The target is a nonstructural protein from unclassified Microviridae.

Target sequence: MEPQRKGIYAVRDLVADYILSGLIMENTDAPAIRAFHDALANPQSMLAQHPKDYVLLDLGEINLDTGVIIGATPIIIATGSSWLEQKERAEL

Starting binder: MDEEYKYAIEELLEVLSRAVEEGGSDEKISRIVEKLLRLIERVEDEEIVRDALRRIEAILRRR

This is the structural model for those sequences.
Amino acid sequence: MEPQRKGIYAVRDLVADYILSGLIMENTDAPAIRAFHDALANPQSMLAQHPKDYVLLDLGEINLDTGVIIGATPIIIATGSSWLEQKERAEL
Amino acid sequence: MDEEYKYAIEELLEVLSRAVEEGGSDEKISRIVEKLLRLIERVEDEEIVRDALRRIEAILRRR
Repeated sequence: MEPQRKGIYAVRDLVADYILSGLIMENTDAPAIRAFHDALANPQSMLAQHPKDYVLLDLGEINLDTGVIIGATPIIIATGSSWLEQKERAEL
Repeated sequence: MDEEYKYAIEELLEVLSRAVEEGGSDEKISRIVEKLLRLIERVEDEEIVRDALRRIEAILRRR
């Protein structure tokens, strides 16, 4: 088996221009995107109030065997705008 | 299992399309493509795989 690694993700508020507190660790992008979309869909979540303000960033990864964190230039992998467009299209 | 990967692939295709439209750097576009390819590797349904690869190619052709 290969080393145990997880991706490190965060949500950025595009209006306030800062990263929300709380990092997200997931094995791959897929569960991270799902968690982000679930938060956008949850009326108790802050993200649901203004979904277009938020994006999901990939920040790098952590090696769970060593604790070493390898950061990368943040890159957007999901957006609240895209989620809204997809939701509106599904509703026709 | 394929459904979750397909869901993420759809989102990353939108992100890729936007990056290309905005004239994103080769590095940024390459990283998004790499992420797409990693997800596609996990998909078992060959029709989903073929469709996703075709869409990546179409988006990149617009550069």

Every structure and binding effect here is predicted by computation, not measured.

## Step 1: L12K+K35V

What does L12K+K35V do to binding?

Prediction: Greatly reduced binding. In the starting binder, our first template, L12 on helix 1 packs against target I33 and I77, while K35 on helix 2 forms salt bridges with target D29 and D58. The variant finds no reliable pose. Putting charge on a hydrophobic patch and removing it from an acidic one could each be responsible.

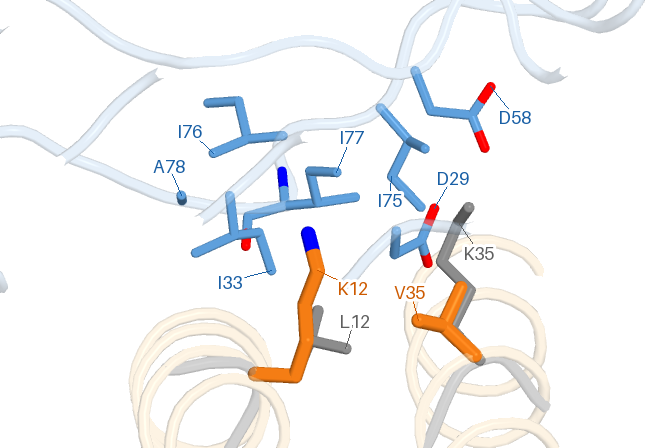
L12K+K35V overlaid on the template's pose near target D29, I33, D58 and I77, with old side chains gray, new ones orange and target residues blue. Dashes in these pictures mark polar contacts in a single prediction; only those that persist from model to model count as bonds in the text.

## Step 2: Y7E

After Y7E, does the binder hold the target more or less tightly?

Prediction: More tightly, it seems. Like the tyrosine, this helix 1 glutamate packs against and hydrogen-bonds to target H37. Binder E11 now also bonds to H37, and binder E4 packs against target R34. A slimmer, acidic side chain may suit this histidine and arginine better. Y7E joins the template.

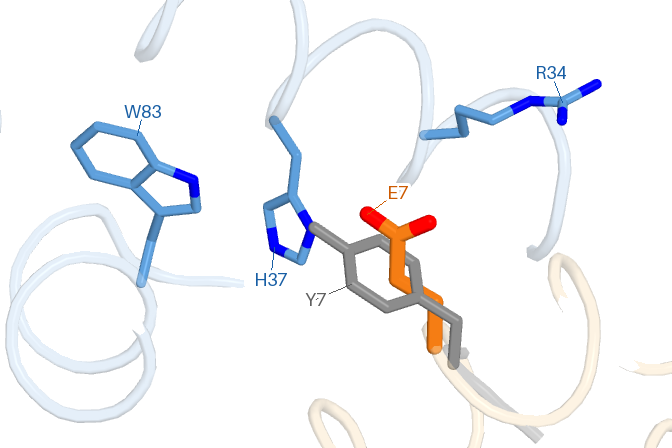
Y7E beside target R34, H37 and W83.

## Step 3: R31Y

Would R31Y be a gain or a loss for binding?

Prediction: A large loss. On helix 2, R31 hydrogen-bonds to the backbone of target T73 and rests on I75. Tyrosine keeps the I75 contact but bonds to target D58 instead. Binder E11 also loses its bonds to target T79 and Q86, suggesting that the disturbance spreads.

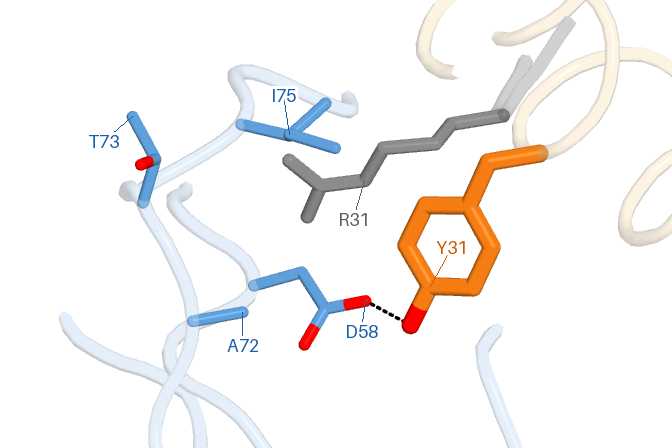
R31Y among target D58, T73 and I75.

## Step 4: E4P+A8K

How does E4P+A8K affect binding?

Prediction: Binding falls sharply, and no convincing pose emerges. In the template, E4 and A8 both lie against target A30, and E4 pairs with target R34. Proline may distort the start of helix 1, and lysine may be too bulky for alanine's place.

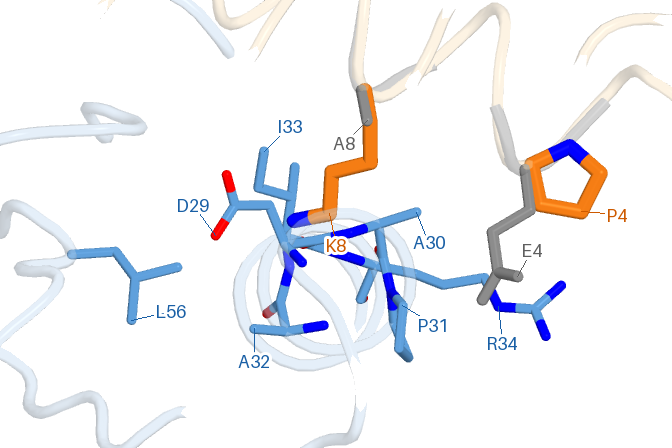
E4P+A8K overlaid on the template's pose near target A30, I33 and R34.

## Step 5: E11D

Does E11D tighten or loosen the binder's grip?

Prediction: It loosens it considerably. From helix 1, E11 hydrogen-bonds to target H37, S82, Q86 and the T79 backbone. Aspartate keeps H37 and Q86 but loses the other bonds, along with packing on target I33 and H37. The charge is unchanged, so reach is probably what matters.

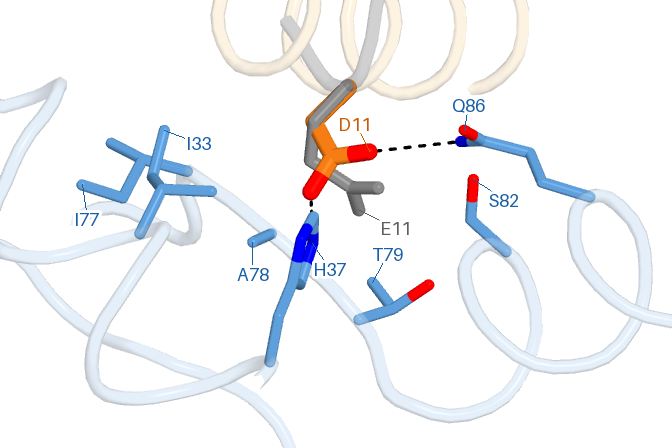
E11D with target H37, T79, S82 and Q86.

## Step 6: E4M+K28E

Is E4M+K28E a gain or a loss?

Prediction: A gain. M4 covers target A30, P31 and R34 as glutamate did, without the salt bridge. Position 28, on helix 2, only grazes target I75 before and after. Methionine may suit the largely nonpolar patch, though the mutations' effects cannot be separated. Both enter the template.

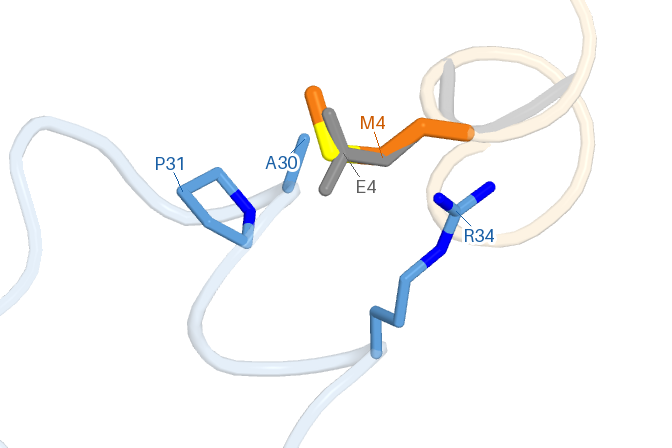
E4M against target A30, P31 and R34.

## Step 7: V15N+K35L

What is the consequence of V15N+K35L for binding?

Prediction: Much weaker binding, with no dependable pose. Asparagine puts a polar group where helix 1's V15 met target I77, and leucine cannot replace K35's salt bridges to target D29 and D58. Either mismatch could explain it.

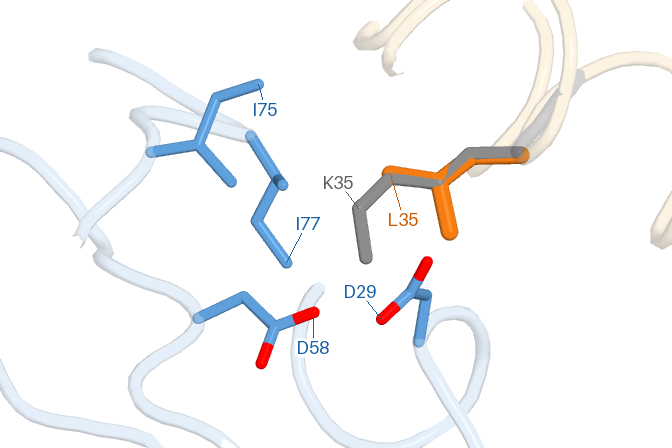
K35L overlaid on the template's pose near target D29, D58 and I77.

## Step 8: A8P+E11D

After A8P+E11D, is binding stronger or weaker?

Prediction: Far weaker, it seems. P8 keeps alanine's contacts with target A30 and I33, but binder M4 comes away from the target, perhaps because proline strains the helix. D11 again misses the target's T79 backbone, and that mutation was already costly alone.

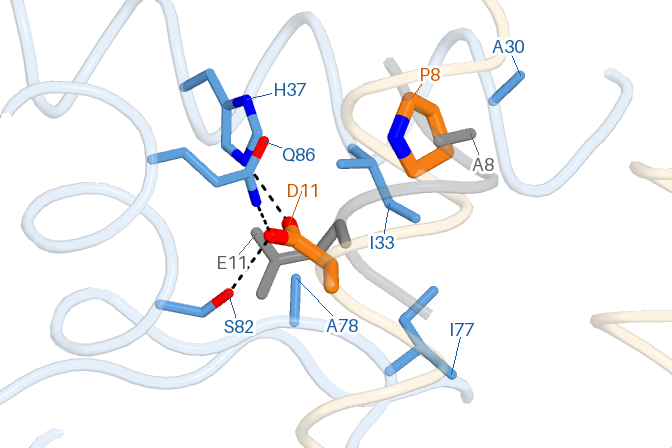
A8P+E11D near target A30, I33, H37 and Q86.

## Step 9: R31L

Would R31L help or hurt binding?

Prediction: It hurts. Leucine still packs against target I75, but its side chain cannot make arginine's hydrogen bond to the T73 backbone. Hydrophobic contact alone appears insufficient here.

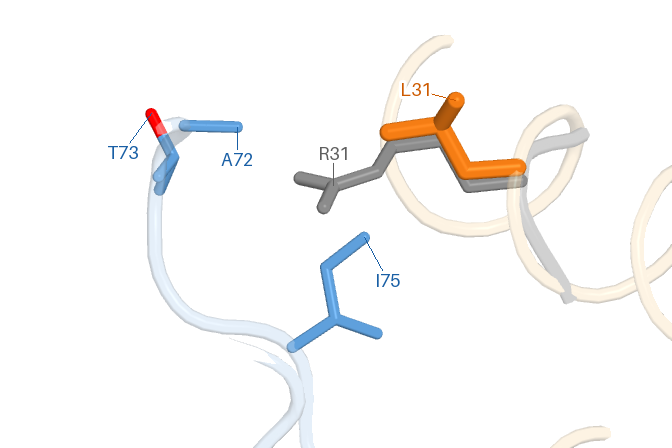
R31L beside target T73 and I75.

## Step 10: E7L+E11M

What happens to binding with E7L+E11M?

Prediction: It drops steeply. In this template, E7 has a salt bridge to target R34 and a hydrogen bond to H37, whereas L7 makes no lasting contact. M11 lies against target H37, S82 and Q86 without glutamate's hydrogen bonds. This polar patch seems to need more than nonpolar bulk.

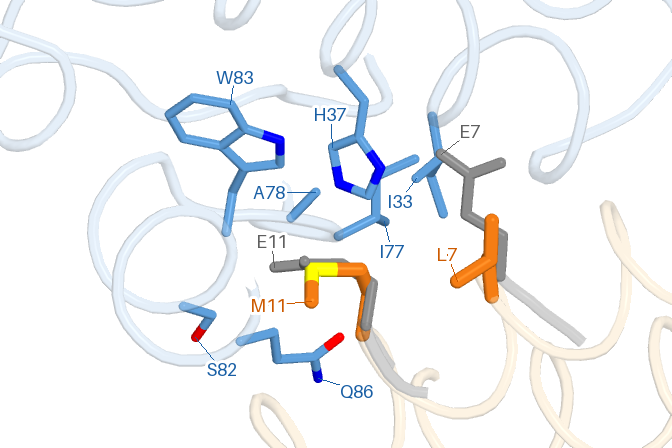
E7L+E11M near target H37, S82 and Q86.

## Step 11: R31Y

On the current template, does R31Y bind more or less tightly?

Prediction: Much less tightly. Tyrosine touches target I75 but forms no bond to T73 or D58, and binder L12 loses contact with target I33. Every replacement of R31 so far has lost the T73 backbone bond, making that a likely cause.

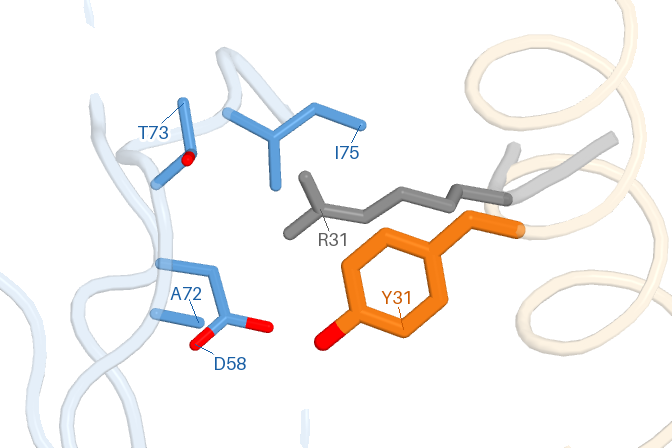
R31Y with target D58, T73 and I75.

## Step 12: A8G+I32L

Does A8G+I32L bring a gain or a loss?

Prediction: A gain. On helix 2, L32 settles against target I75, which isoleucine only brushed. G8 gives up alanine's packing on target A30 and hardly reaches I33, while binder V15 leaves target I77. Leucine's fit might outweigh these losses, but neither mutation is tested alone. The template takes both.

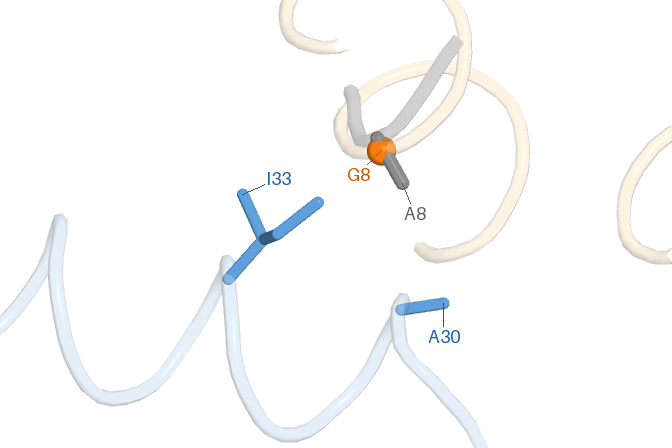
A8G beside target A30 and I33.

## Step 13: M4F+E11G

How does binding respond to M4F+E11G?

Prediction: It is greatly reduced. F4 covers the same target residues as methionine, A30, P31 and R34. Glycine, however, erases all of E11's hydrogen bonds, making it the likelier culprit. New packing by binder E14 and V15 does not appear to compensate.

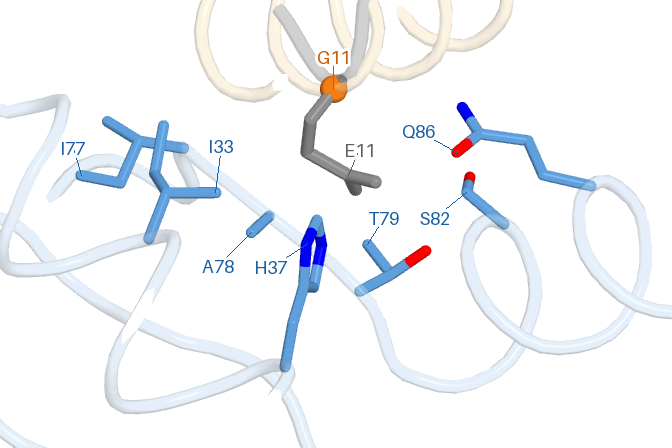
E11G near target H37, T79, S82 and Q86.

## Step 14: E3D+M4F

After E3D+M4F, is the target held more or less firmly?

Prediction: Less firmly, it seems. Binder position 3 just skims target R34 with either acid, and F4 retains methionine's partners. The contacts do not explain this decline.

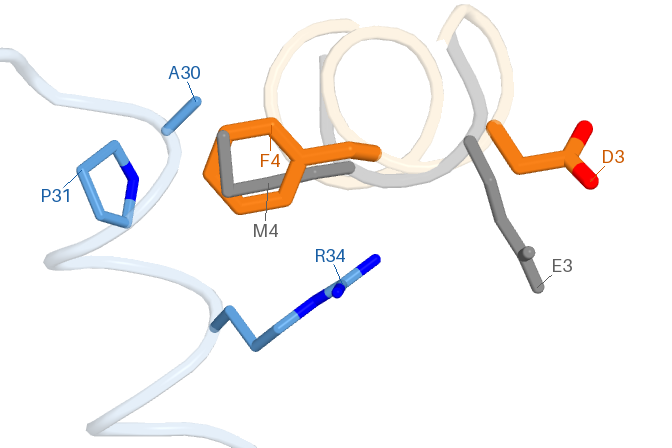
E3D+M4F beside target A30, P31 and R34.

## Step 15: E7F+L12E

Would binding gain or lose from E7F+L12E?

Prediction: It loses heavily, and the binder has no credible pose. Phenylalanine cannot form E7's salt bridge with target R34, and E12 brings charge to leucine's place against target I33 and I77. As in step 1, burying a charge there is a plausible problem, though it is not isolated.

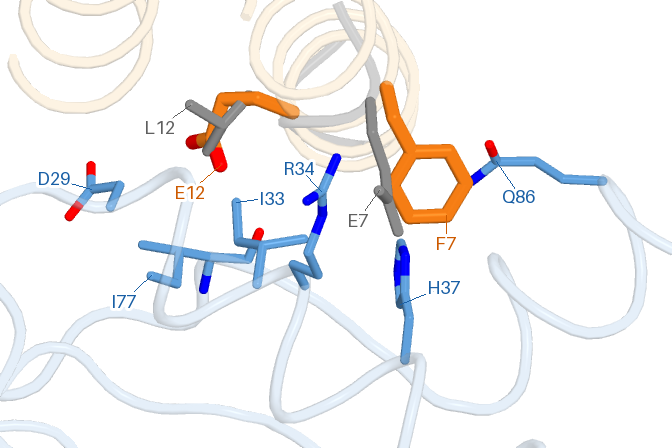
E7F+L12E overlaid on the template's pose near target I33, R34, H37 and I77.

## Step 16: E7D+E10D

What effect does E7D+E10D have on binding?

Prediction: Essentially none. The shorter D7 loses steady contact with target R34 and H37, while binder position 10 remains at the fringe of target Q86. Binder V15 and L39 pick up packing on target I77 and D29, respectively. That may compensate, or E7's contacts may be dispensable. The template stays unchanged.

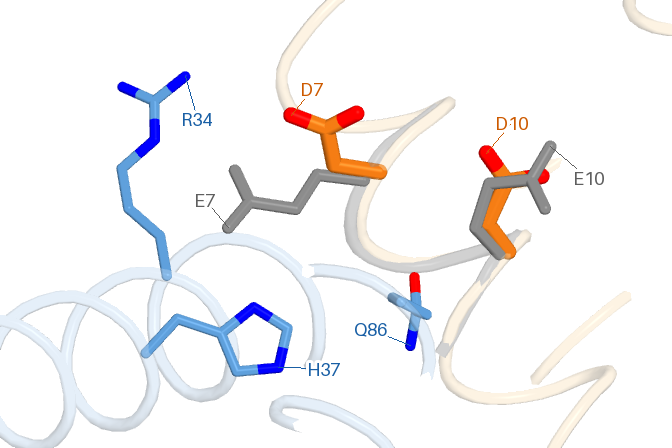
E7D+E10D near target R34, H37 and Q86.

## Step 17: E11G+K35H

With E11G+K35H, is binding tighter or looser?

Prediction: Far looser, it seems. G11 abandons glutamate's hydrogen bond network. H35 hydrogen-bonds to target D29 but lacks lysine's salt bridges and its packing on target I77. Shorter and mostly neutral, histidine is probably a poor substitute, although either mutation could drive the drop.

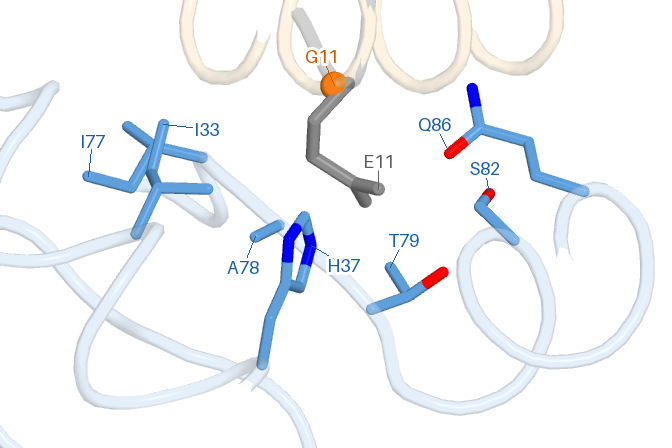
E11G near target I33, H37, T79 and Q86.

## What this target wants

The best design is the template from step 12, carrying E4M+Y7E+A8G+K28E+I32L. It is predicted to bind far better than the starting binder, with a confidently modelled interface.

Final binder: MDEMYKEGIEELLEVLSRAVEEGGSDEEISRLVEKLLRLIERVEDEEIVRDALRRIEAILRRR

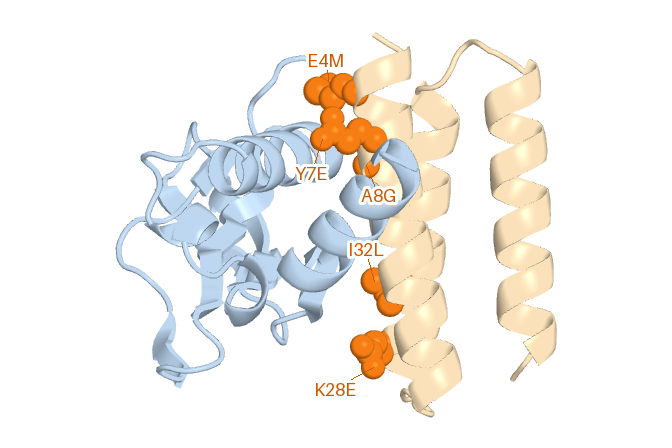
The final complex, with the target pale blue, the binder pale orange and side chains that differ from the start as orange spheres.

The predictions favor keeping the binder's long polar side chains where they reach specific partners. Glutamate at 11 bonds to target H37, S82, Q86 and the T79 backbone, and even aspartate falls short. Arginine at 31 reaches the target's T73 backbone. Lysine at 35 pairs with target D29 and D58, though it was only replaced alongside other mutations.

Around these, the predictions favor nonpolar packing: M4 on target A30 and P31, L12 on I33 and I77, V15 on A78, and L32 on I75, with a small residue at binder position 8. Most of this evidence comes from paired mutations. At position 7, glutamate is preferred to tyrosine beside target R34 and H37, and aspartate appears tolerable.

They argue against shortening or neutralizing E11 and against making position 31 hydrophobic or aromatic. More tentatively, avoid removing K35's charge, placing charged or polar groups at 12 and 15, adding bulk at 8, or putting proline in helix 1.